Researcher: The surface this minibinder covers is an acidic patch of loops, with neighbouring helix and strand, on a DUF4177 domain-containing protein.

The target sequence is: MSMQINSIADFRAAVRNGPYAWPGGYPLYFVTSDGAALSFEAAKQERRNILESIRDKSNDGWRVVAVAINYEDSSLFCDHTGKRIASAYAEDDAQ

The starting binder is: SEAAMKAILMKEIRALVRAIGAAARRQRGHIEDLGGEDAGDEDHEIYAQLSDLLRRGLALRDEADRISYGEALSLYQRFLRENREILERYVFQ

In silico complex, binder last:
Amino acid sequence: MSMQINSIADFRAAVRNGPYAWPGGYPLYFVTSDGAALSFEAAKQERRNILESIRDKSNDGWRVVAVAINYEDSSLFCDHTGKRIASAYAEDDAQ
Amino acid sequence: SEAAMKAILMKEIRALVRAIGAAARRQRGHIEDLGGEDAGDEDHEIYAQLSDLLRRGLALRDEADRISYGEALSLYQRFLRENREILERYVFQ
Repeated sequence: MSMQINSIADFRAAVRNGPYAWPGGYPLYFVTSDGAALSFEAAKQERRNILESIRDKSNDGWRVVAVAINYEDSSLFCDHTGKRIASAYAEDDAQ
Repeated sequence: SEAAMKAILMKEIRALVRAIGAAARRQRGHIEDLGGEDAGDEDHEIYAQLSDLLRRGLALRDEADRISYGEALSLYQRFLRENREILERYVFQ
């Protein structure tokens, strides 16, 4: 399940709410308009690039358009940091 | 597989576009911090070059997505080679 991010306010709220969806504690990540996956760590590090891209409606790859749950993908990696994004169900398979 | 290699290449191209976009935004911010009046011709020329590089990077990303792995790799490598100086100086910091 994913939720749309259509504004700076939406993005700020998603970051403020944290990297897990409640109830359930499901891990979250951001999706950009060109399909990149960004961890909450990457989004915090690059906050200004993301906020400005949303404001400018840019296609430069920083415009976050959704926040999504990683249910089962044991091979999901942040496209900026290279670190794995945890899954809700597939952690036994991860290493 | 060729599909797996293409996916990795597209991640690299998307990362390149993000890096160029970030560099352009840093340069715009630099000019704005100087108040425009204190920014020299060189500062504005750097921003123009980065803006043009971004436009061309977007075109690379769109074209690479539509073509075979081998063709996309060739375009990517050519882009890196042709823009080496600006990438090394302003983007890959």

How do they meet?

Modeller: Nothing here is assayed; the structures and all effects on binding are model predictions. The binder's first helix presents Lys11, Arg14, Val17, Arg18, Arg25 and Arg28, and its second adds Leu54 and Arg61. They face target residues including Asp34, Glu52, Asp60, Trp62 and Asp79.

Researcher: With that design as the current lead, which way does binding move for aspartate 38 to glycine?

Modeller: Neither way appreciably, by prediction, so the edit is not kept. This binder loop position makes no lasting target contact with either residue.

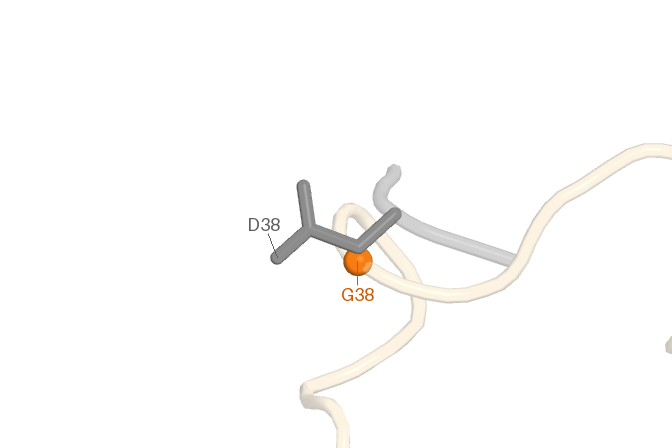
Aspartate 38 to glycine, old in gray and new in orange, with no target residue near enough to appear in the blue used for the target. Dashes in these pictures mark polar contacts in a single prediction; the text follows the consensus of the predictions, so the two can differ.

Researcher: How do you rate arginine 18 to tryptophan, in the first helix?

Modeller: Very harmful to predicted binding. Arg18 lies against target Gly61 and Trp62 and hydrogen-bonds to the backbone of Asp79. Tryptophan adds contacts with target Asp34 and Ala36 but loses that bond, and binder Lys11 loses its salt bridge to Asp79. The extra packing apparently cannot replace a positive side chain among these acids.

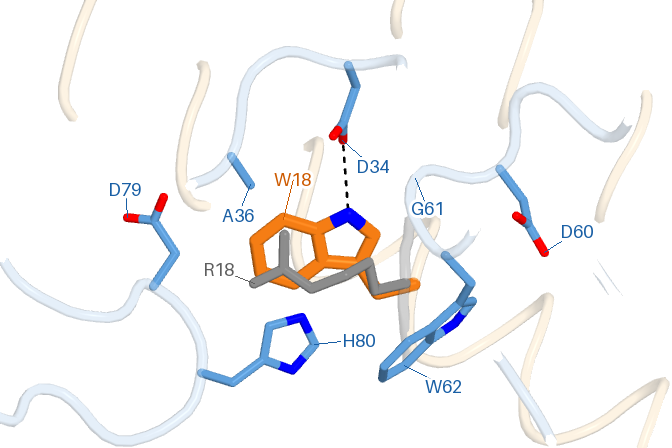
Arginine 18 to tryptophan, with target Asp34, Ala36, Gly61, Trp62 and Asp79.

Researcher: Would you expect arginine 61 to leucine, in the second helix, to destabilise the complex?

Modeller: Yes, severe destabilisation is expected. Arg61 rests against target Asp34, forms a salt bridge with it and hydrogen-bonds to the backbone of Asn59. Leucine can supply neither polar interaction, a plausible cause, though the variant has no reliable pose to inspect.

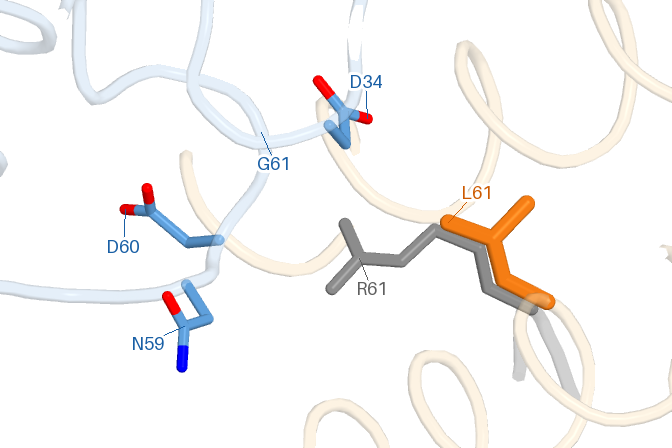
Arginine 61 to leucine, with target Asp34 and Asn59.

Researcher: Would arginine 28 to lysine plus arginine 61 to lysine bind weaker than the current lead, or stronger?

Modeller: Much weaker, the prediction says. In the first helix, position 28 loses its salt bridges to target Glu52 and Asp56, while Lys61 keeps the links to Asp34 and Asn59. Binder Arg14 also replaces Lys11 as partner to target Asp79. Lysine's shorter reach may matter, but this trial cannot separate the edits.

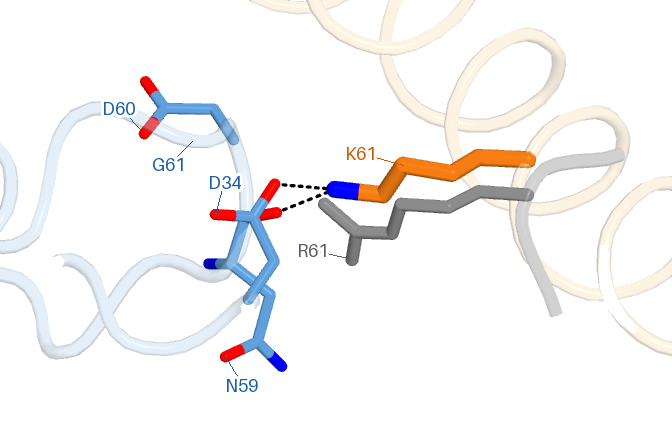
Arginine 61 to lysine, with target Asp34 and Asn59.

Researcher: Does leucine 54 to glutamate help or harm?

Modeller: It harms predicted binding. Leu54, in the second helix, sits against target Asp60. Glutamate puts a negative charge beside that acid, and the two probably repel. The starting design remains the current lead.

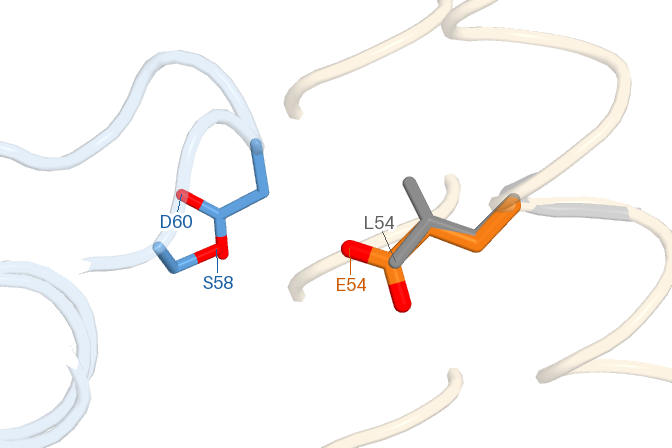
Leucine 54 to glutamate, with target Ser58 and Asp60.

Researcher: Which way does binding move with leucine 54 to arginine and leucine 58 to serine?

Modeller: Upward in the prediction, and this becomes the current lead. Arg54 preserves the packing against target Asp60. One helical turn along, Leu58 only grazes target Asn59 and Asp60, whereas serine hydrogen-bonds to the Asn59 backbone. That bond or the added positive charge could be responsible.

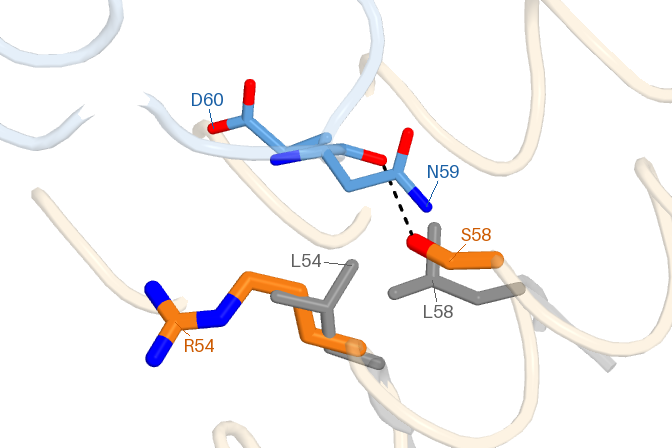
Leucine 54 to arginine and leucine 58 to serine, with target Asn59 and Asp60.

Researcher: How would you rate glycine 29 to alanine?

Modeller: Most likely neutral for modelled binding, so glycine stays. Either residue at this first-helix position merely brushes target Arg48, leaving the added methyl little to do.

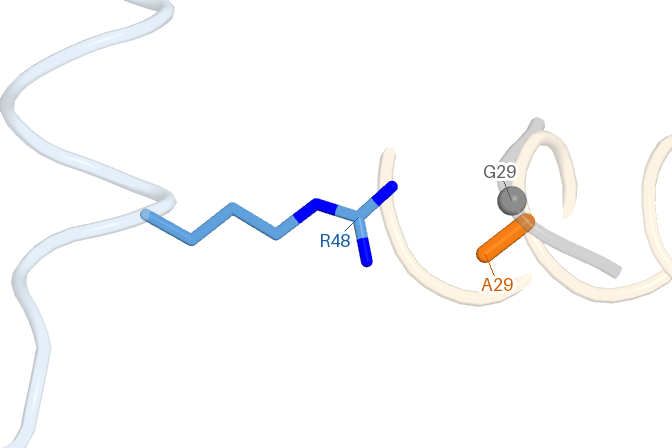
Glycine 29 to alanine, with target Arg48.

Researcher: Would arginine 61 to lysine alone destabilise the complex?

Modeller: Yes, the predicted loss is large. The contacts don't explain it: lysine retains the packing and salt bridge with target Asp34 and the hydrogen bonds to Asn59, and the binder even gains contacts elsewhere. Perhaps arginine's flat guanidinium group bridges those partners with better geometry.

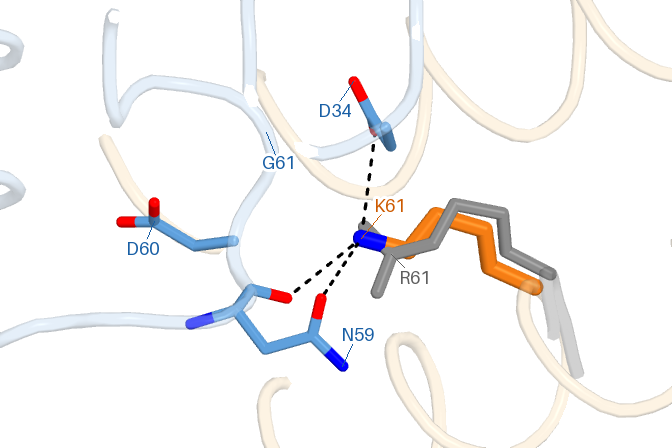
Arginine 61 to lysine, with target Asp34, Asn59, Asp60 and Gly61.

Researcher: Is binding weaker or stronger with serine 58 to isoleucine and arginine 61 to glutamine?

Modeller: Far weaker, as computed, and the binder cannot be placed with confidence. Isoleucine lacks the hydroxyl that serine offers target Asn59, and glutamine lacks the charge to pair with Asp34. Earlier trials make position 61 the likelier culprit.

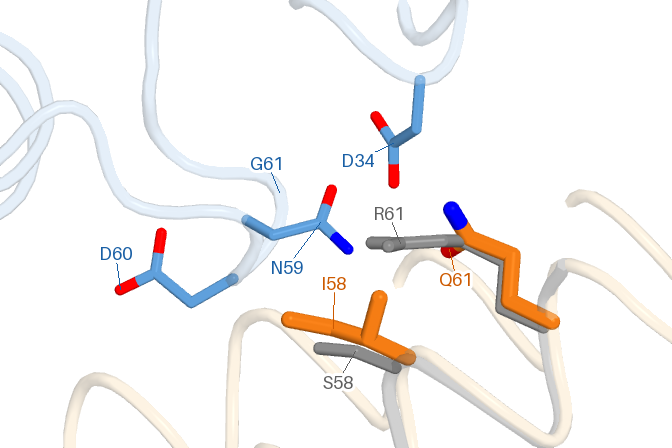
Serine 58 to isoleucine and arginine 61 to glutamine, overlaid on the earlier pose beside target Asp34 and Asn59.

Researcher: Tell me plainly whether arginine 18 to leucine with arginine 25 to histidine helps or harms.

Modeller: It harms predicted binding badly, leaving no dependable pose. In the current lead, Arg18 contacts target Trp62 and Asp79, while Arg25 lies along target Asn49, Glu52 and Ser53 and forms salt bridges with Glu52 and Asp60. Removing both arginines probably strips much of the first helix's anchoring.

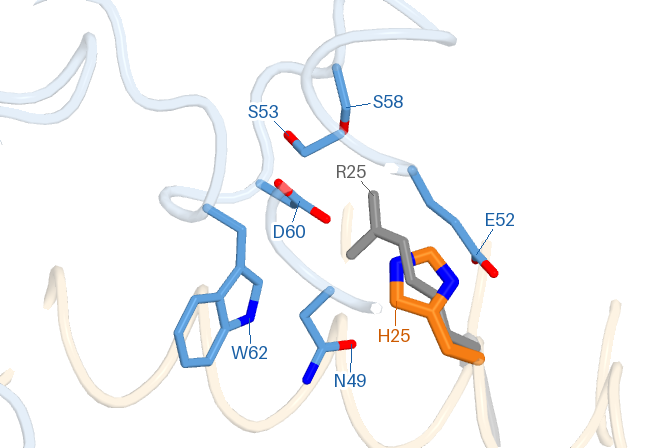
Arginine 25 to histidine, overlaid on the earlier pose beside target Asn49, Glu52 and Asp60.

Researcher: What direction does binding take with just arginine 25 to glutamine?

Modeller: Sharply downward in the model, with no trustworthy placement. Glutamine can hydrogen-bond but is shorter and neutral, suggesting that this position needs reach and charge to span target Glu52 and Asp60.

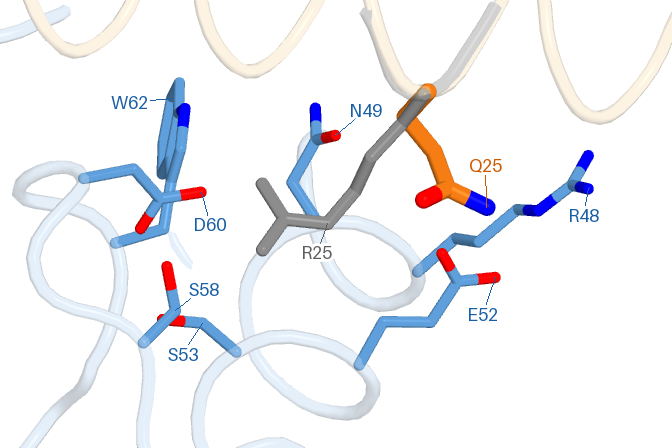
Arginine 25 to glutamine, overlaid on the earlier pose beside target Glu52, Ser53 and Asp60.

Researcher: How do you rate glycine 21 to alanine with serine 58 to isoleucine?

Modeller: Beneficial for predicted binding, and both enter the current lead. Ala21 settles against target Asp60, which glycine hardly reaches. Ile58 trades serine's hydrogen bond for packing against target Asn59 and Asp60, while binder Arg54 loses its packing. A closer fit around this target loop may explain the gain, and alanine may steady the first helix, but neither edit earns sole credit.

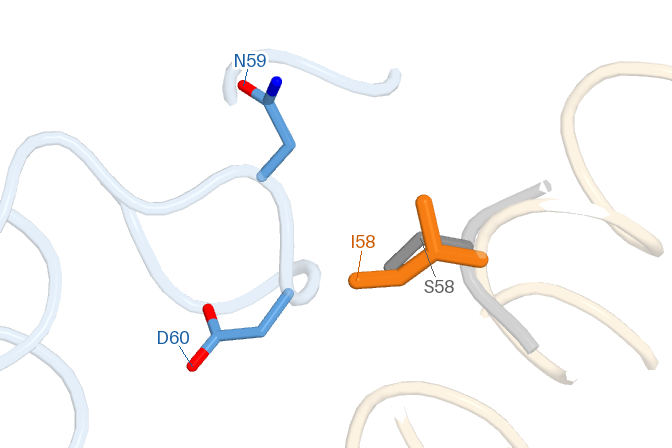
Serine 58 to isoleucine, with target Asn59 and Asp60.

Researcher: Would you expect arginine 54 to leucine to destabilise the complex?

Modeller: No, expected stability is about the same, and arginine stays. Arg54 now only skims target Asp60. Leucine restores packing there, while binder Arg14 loses a hydrogen bond to the target's Asp34 backbone. Position 54 seems not to require a positive charge.

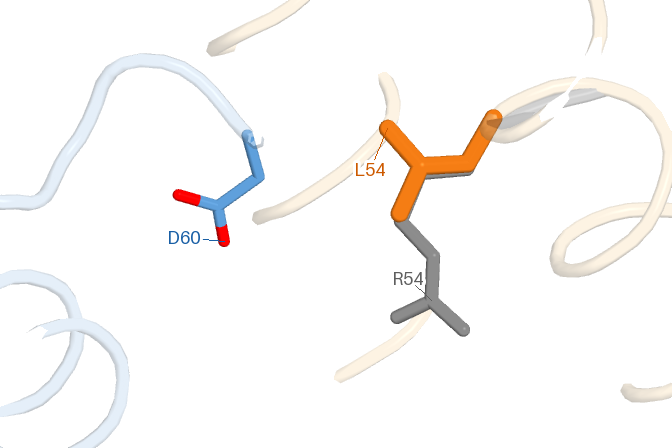
Arginine 54 to leucine, with target Asp60.

Researcher: Weaker or stronger with alanine 21 to isoleucine and arginine 54 to glutamate?

Modeller: Much weaker, by prediction, with no settled pose. Ala21 already touches target Asp60, so branched isoleucine may crowd it, while Glu54 would again bring negative charge near that acid. Both could contribute.

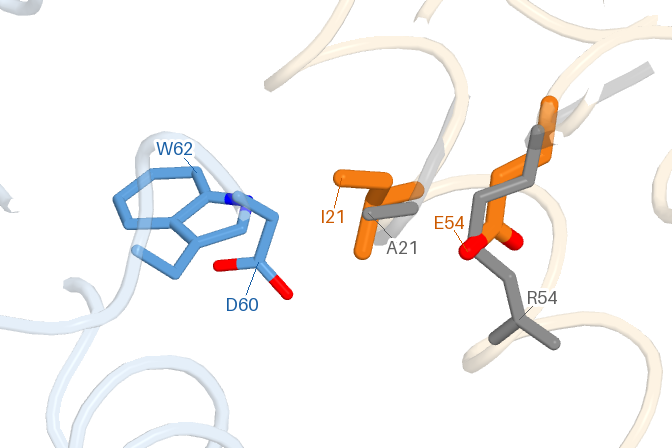
Alanine 21 to isoleucine and arginine 54 to glutamate, with target Asp60 and Trp62.

Researcher: Do valine 17 to tyrosine and arginine 25 to tyrosine together help or harm?

Modeller: They harm modelled binding greatly, and the pose is uncertain. Val17 fits against target Asp60, where a ring may be too large. Losing Arg25's salt bridges to target Glu52 and Asp60 could suffice, though, so this says little about position 17.

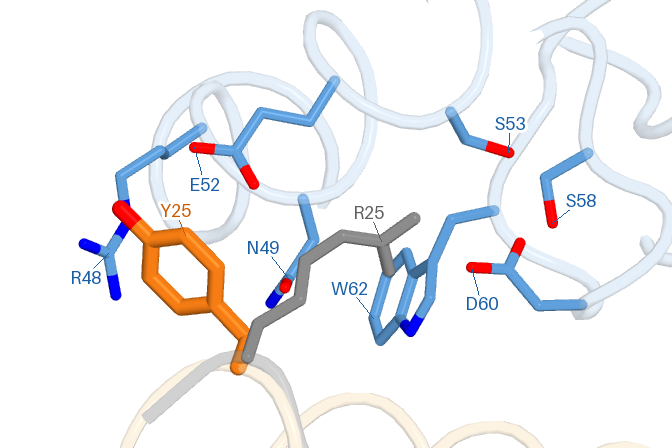
Arginine 25 to tyrosine, overlaid on the earlier pose beside target Asn49, Glu52 and Asp60.

Researcher: Which way does binding go with alanine 21 to phenylalanine and arginine 61 to tyrosine?

Modeller: Steeply downward, as predicted, with no reliable arrangement. Phenylalanine may not fit where alanine meets target Asp60, and tyrosine cannot reproduce the salt bridge to target Asp34. Their shares of the loss are unknown.

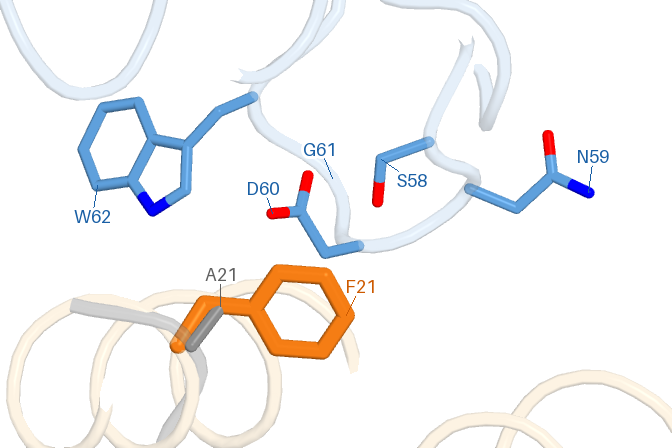
Alanine 21 to phenylalanine, overlaid on the earlier pose beside target Asp60 and Trp62.

Researcher: How do you rate glutamine 77 to glutamate, in the third helix?

Modeller: Beneficial for computed binding, so it joins the current lead. Neither residue holds a contact with the target, and binder Arg14 loses its hydrogen bond to the target's Asp34 backbone, so the contacts offer no explanation. An effect on the binder's own fold is possible.

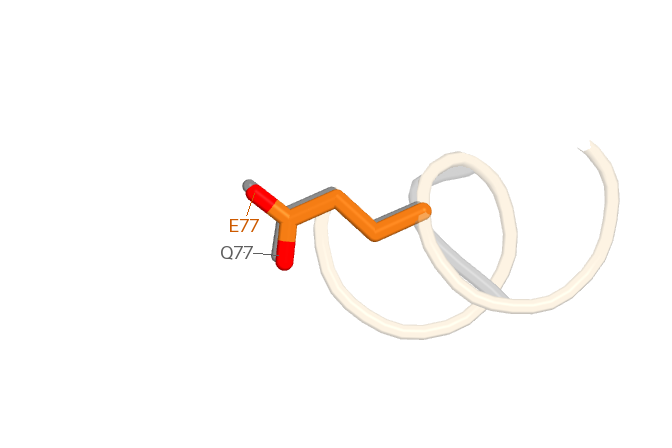
Glutamine 77 to glutamate, with no target residue close enough to draw.

Researcher: Would arginine 61 to leucine destabilise the complex in this background?

Modeller: Yes, heavily, according to the prediction. Leucine scarcely reaches target Asp34, losing both the salt bridge and the hydrogen bond to the Asn59 backbone. Binder Arg54 gains a hydrogen bond to target Ser58 and a salt bridge to Asp60, but these apparently cannot compensate.

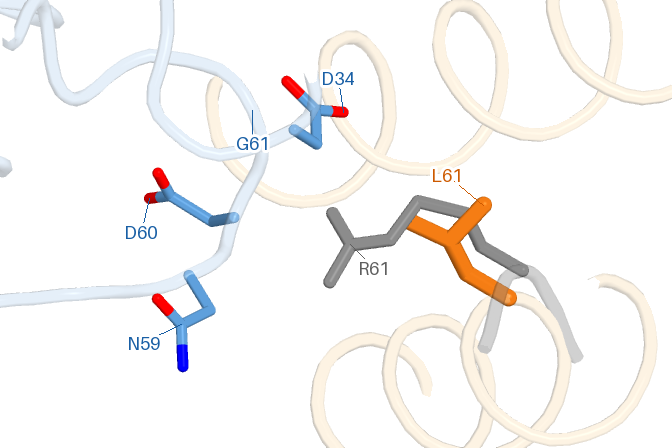
Arginine 61 to leucine, with target Asp34, Asn59 and Asp60.

Researcher: Which design ranks highest overall?

Modeller: The one that differs from the start by glycine 21 to alanine, leucine 54 to arginine, leucine 58 to isoleucine and glutamine 77 to glutamate. Its predicted binding is far better than the start's, with a confidently modelled interface.

Its sequence is: SEAAMKAILMKEIRALVRAIAAAARRQRGHIEDLGGEDAGDEDHEIYAQLSDLRRRGIALRDEADRISYGEALSLYERFLRENREILERYVFQ

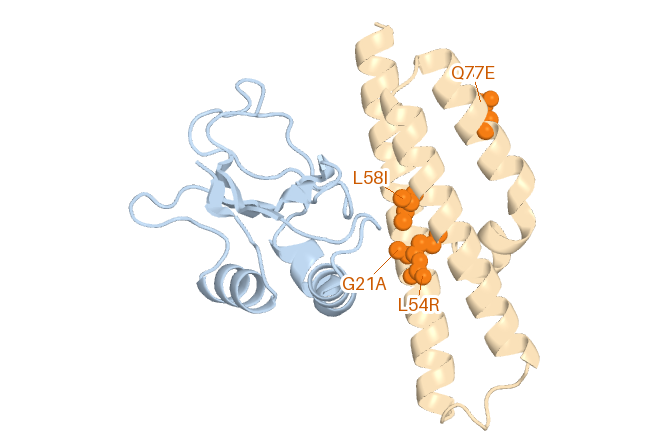
The whole final complex, with the target pale blue, the binder pale orange and side chains that differ from the start as orange spheres.

Researcher: What does this target want from a binder?

Modeller: The predictions favor arginines at binder positions 18, 25 and 61: the first against target Trp62 and Asp79, the second spanning Glu52 and Asp60, and the third linking Asp34 to the Asn59 backbone. Every replacement tried there fares far worse, even lysine at 61. Binder Lys11 and Arg28 add salt bridges, though their individual worth is untested.

Around target Asn59 and Asp60, the predictions favor compact nonpolar packing from binder Val17 and the pairing of Ala21 with Ile58. Binder position 54 accepts leucine or arginine, and glutamate is favored at 77, away from the interface. They argue against an acid at 54 beside target Asp60 and, more tentatively because the evidence comes from paired edits, against bulky side chains at 21.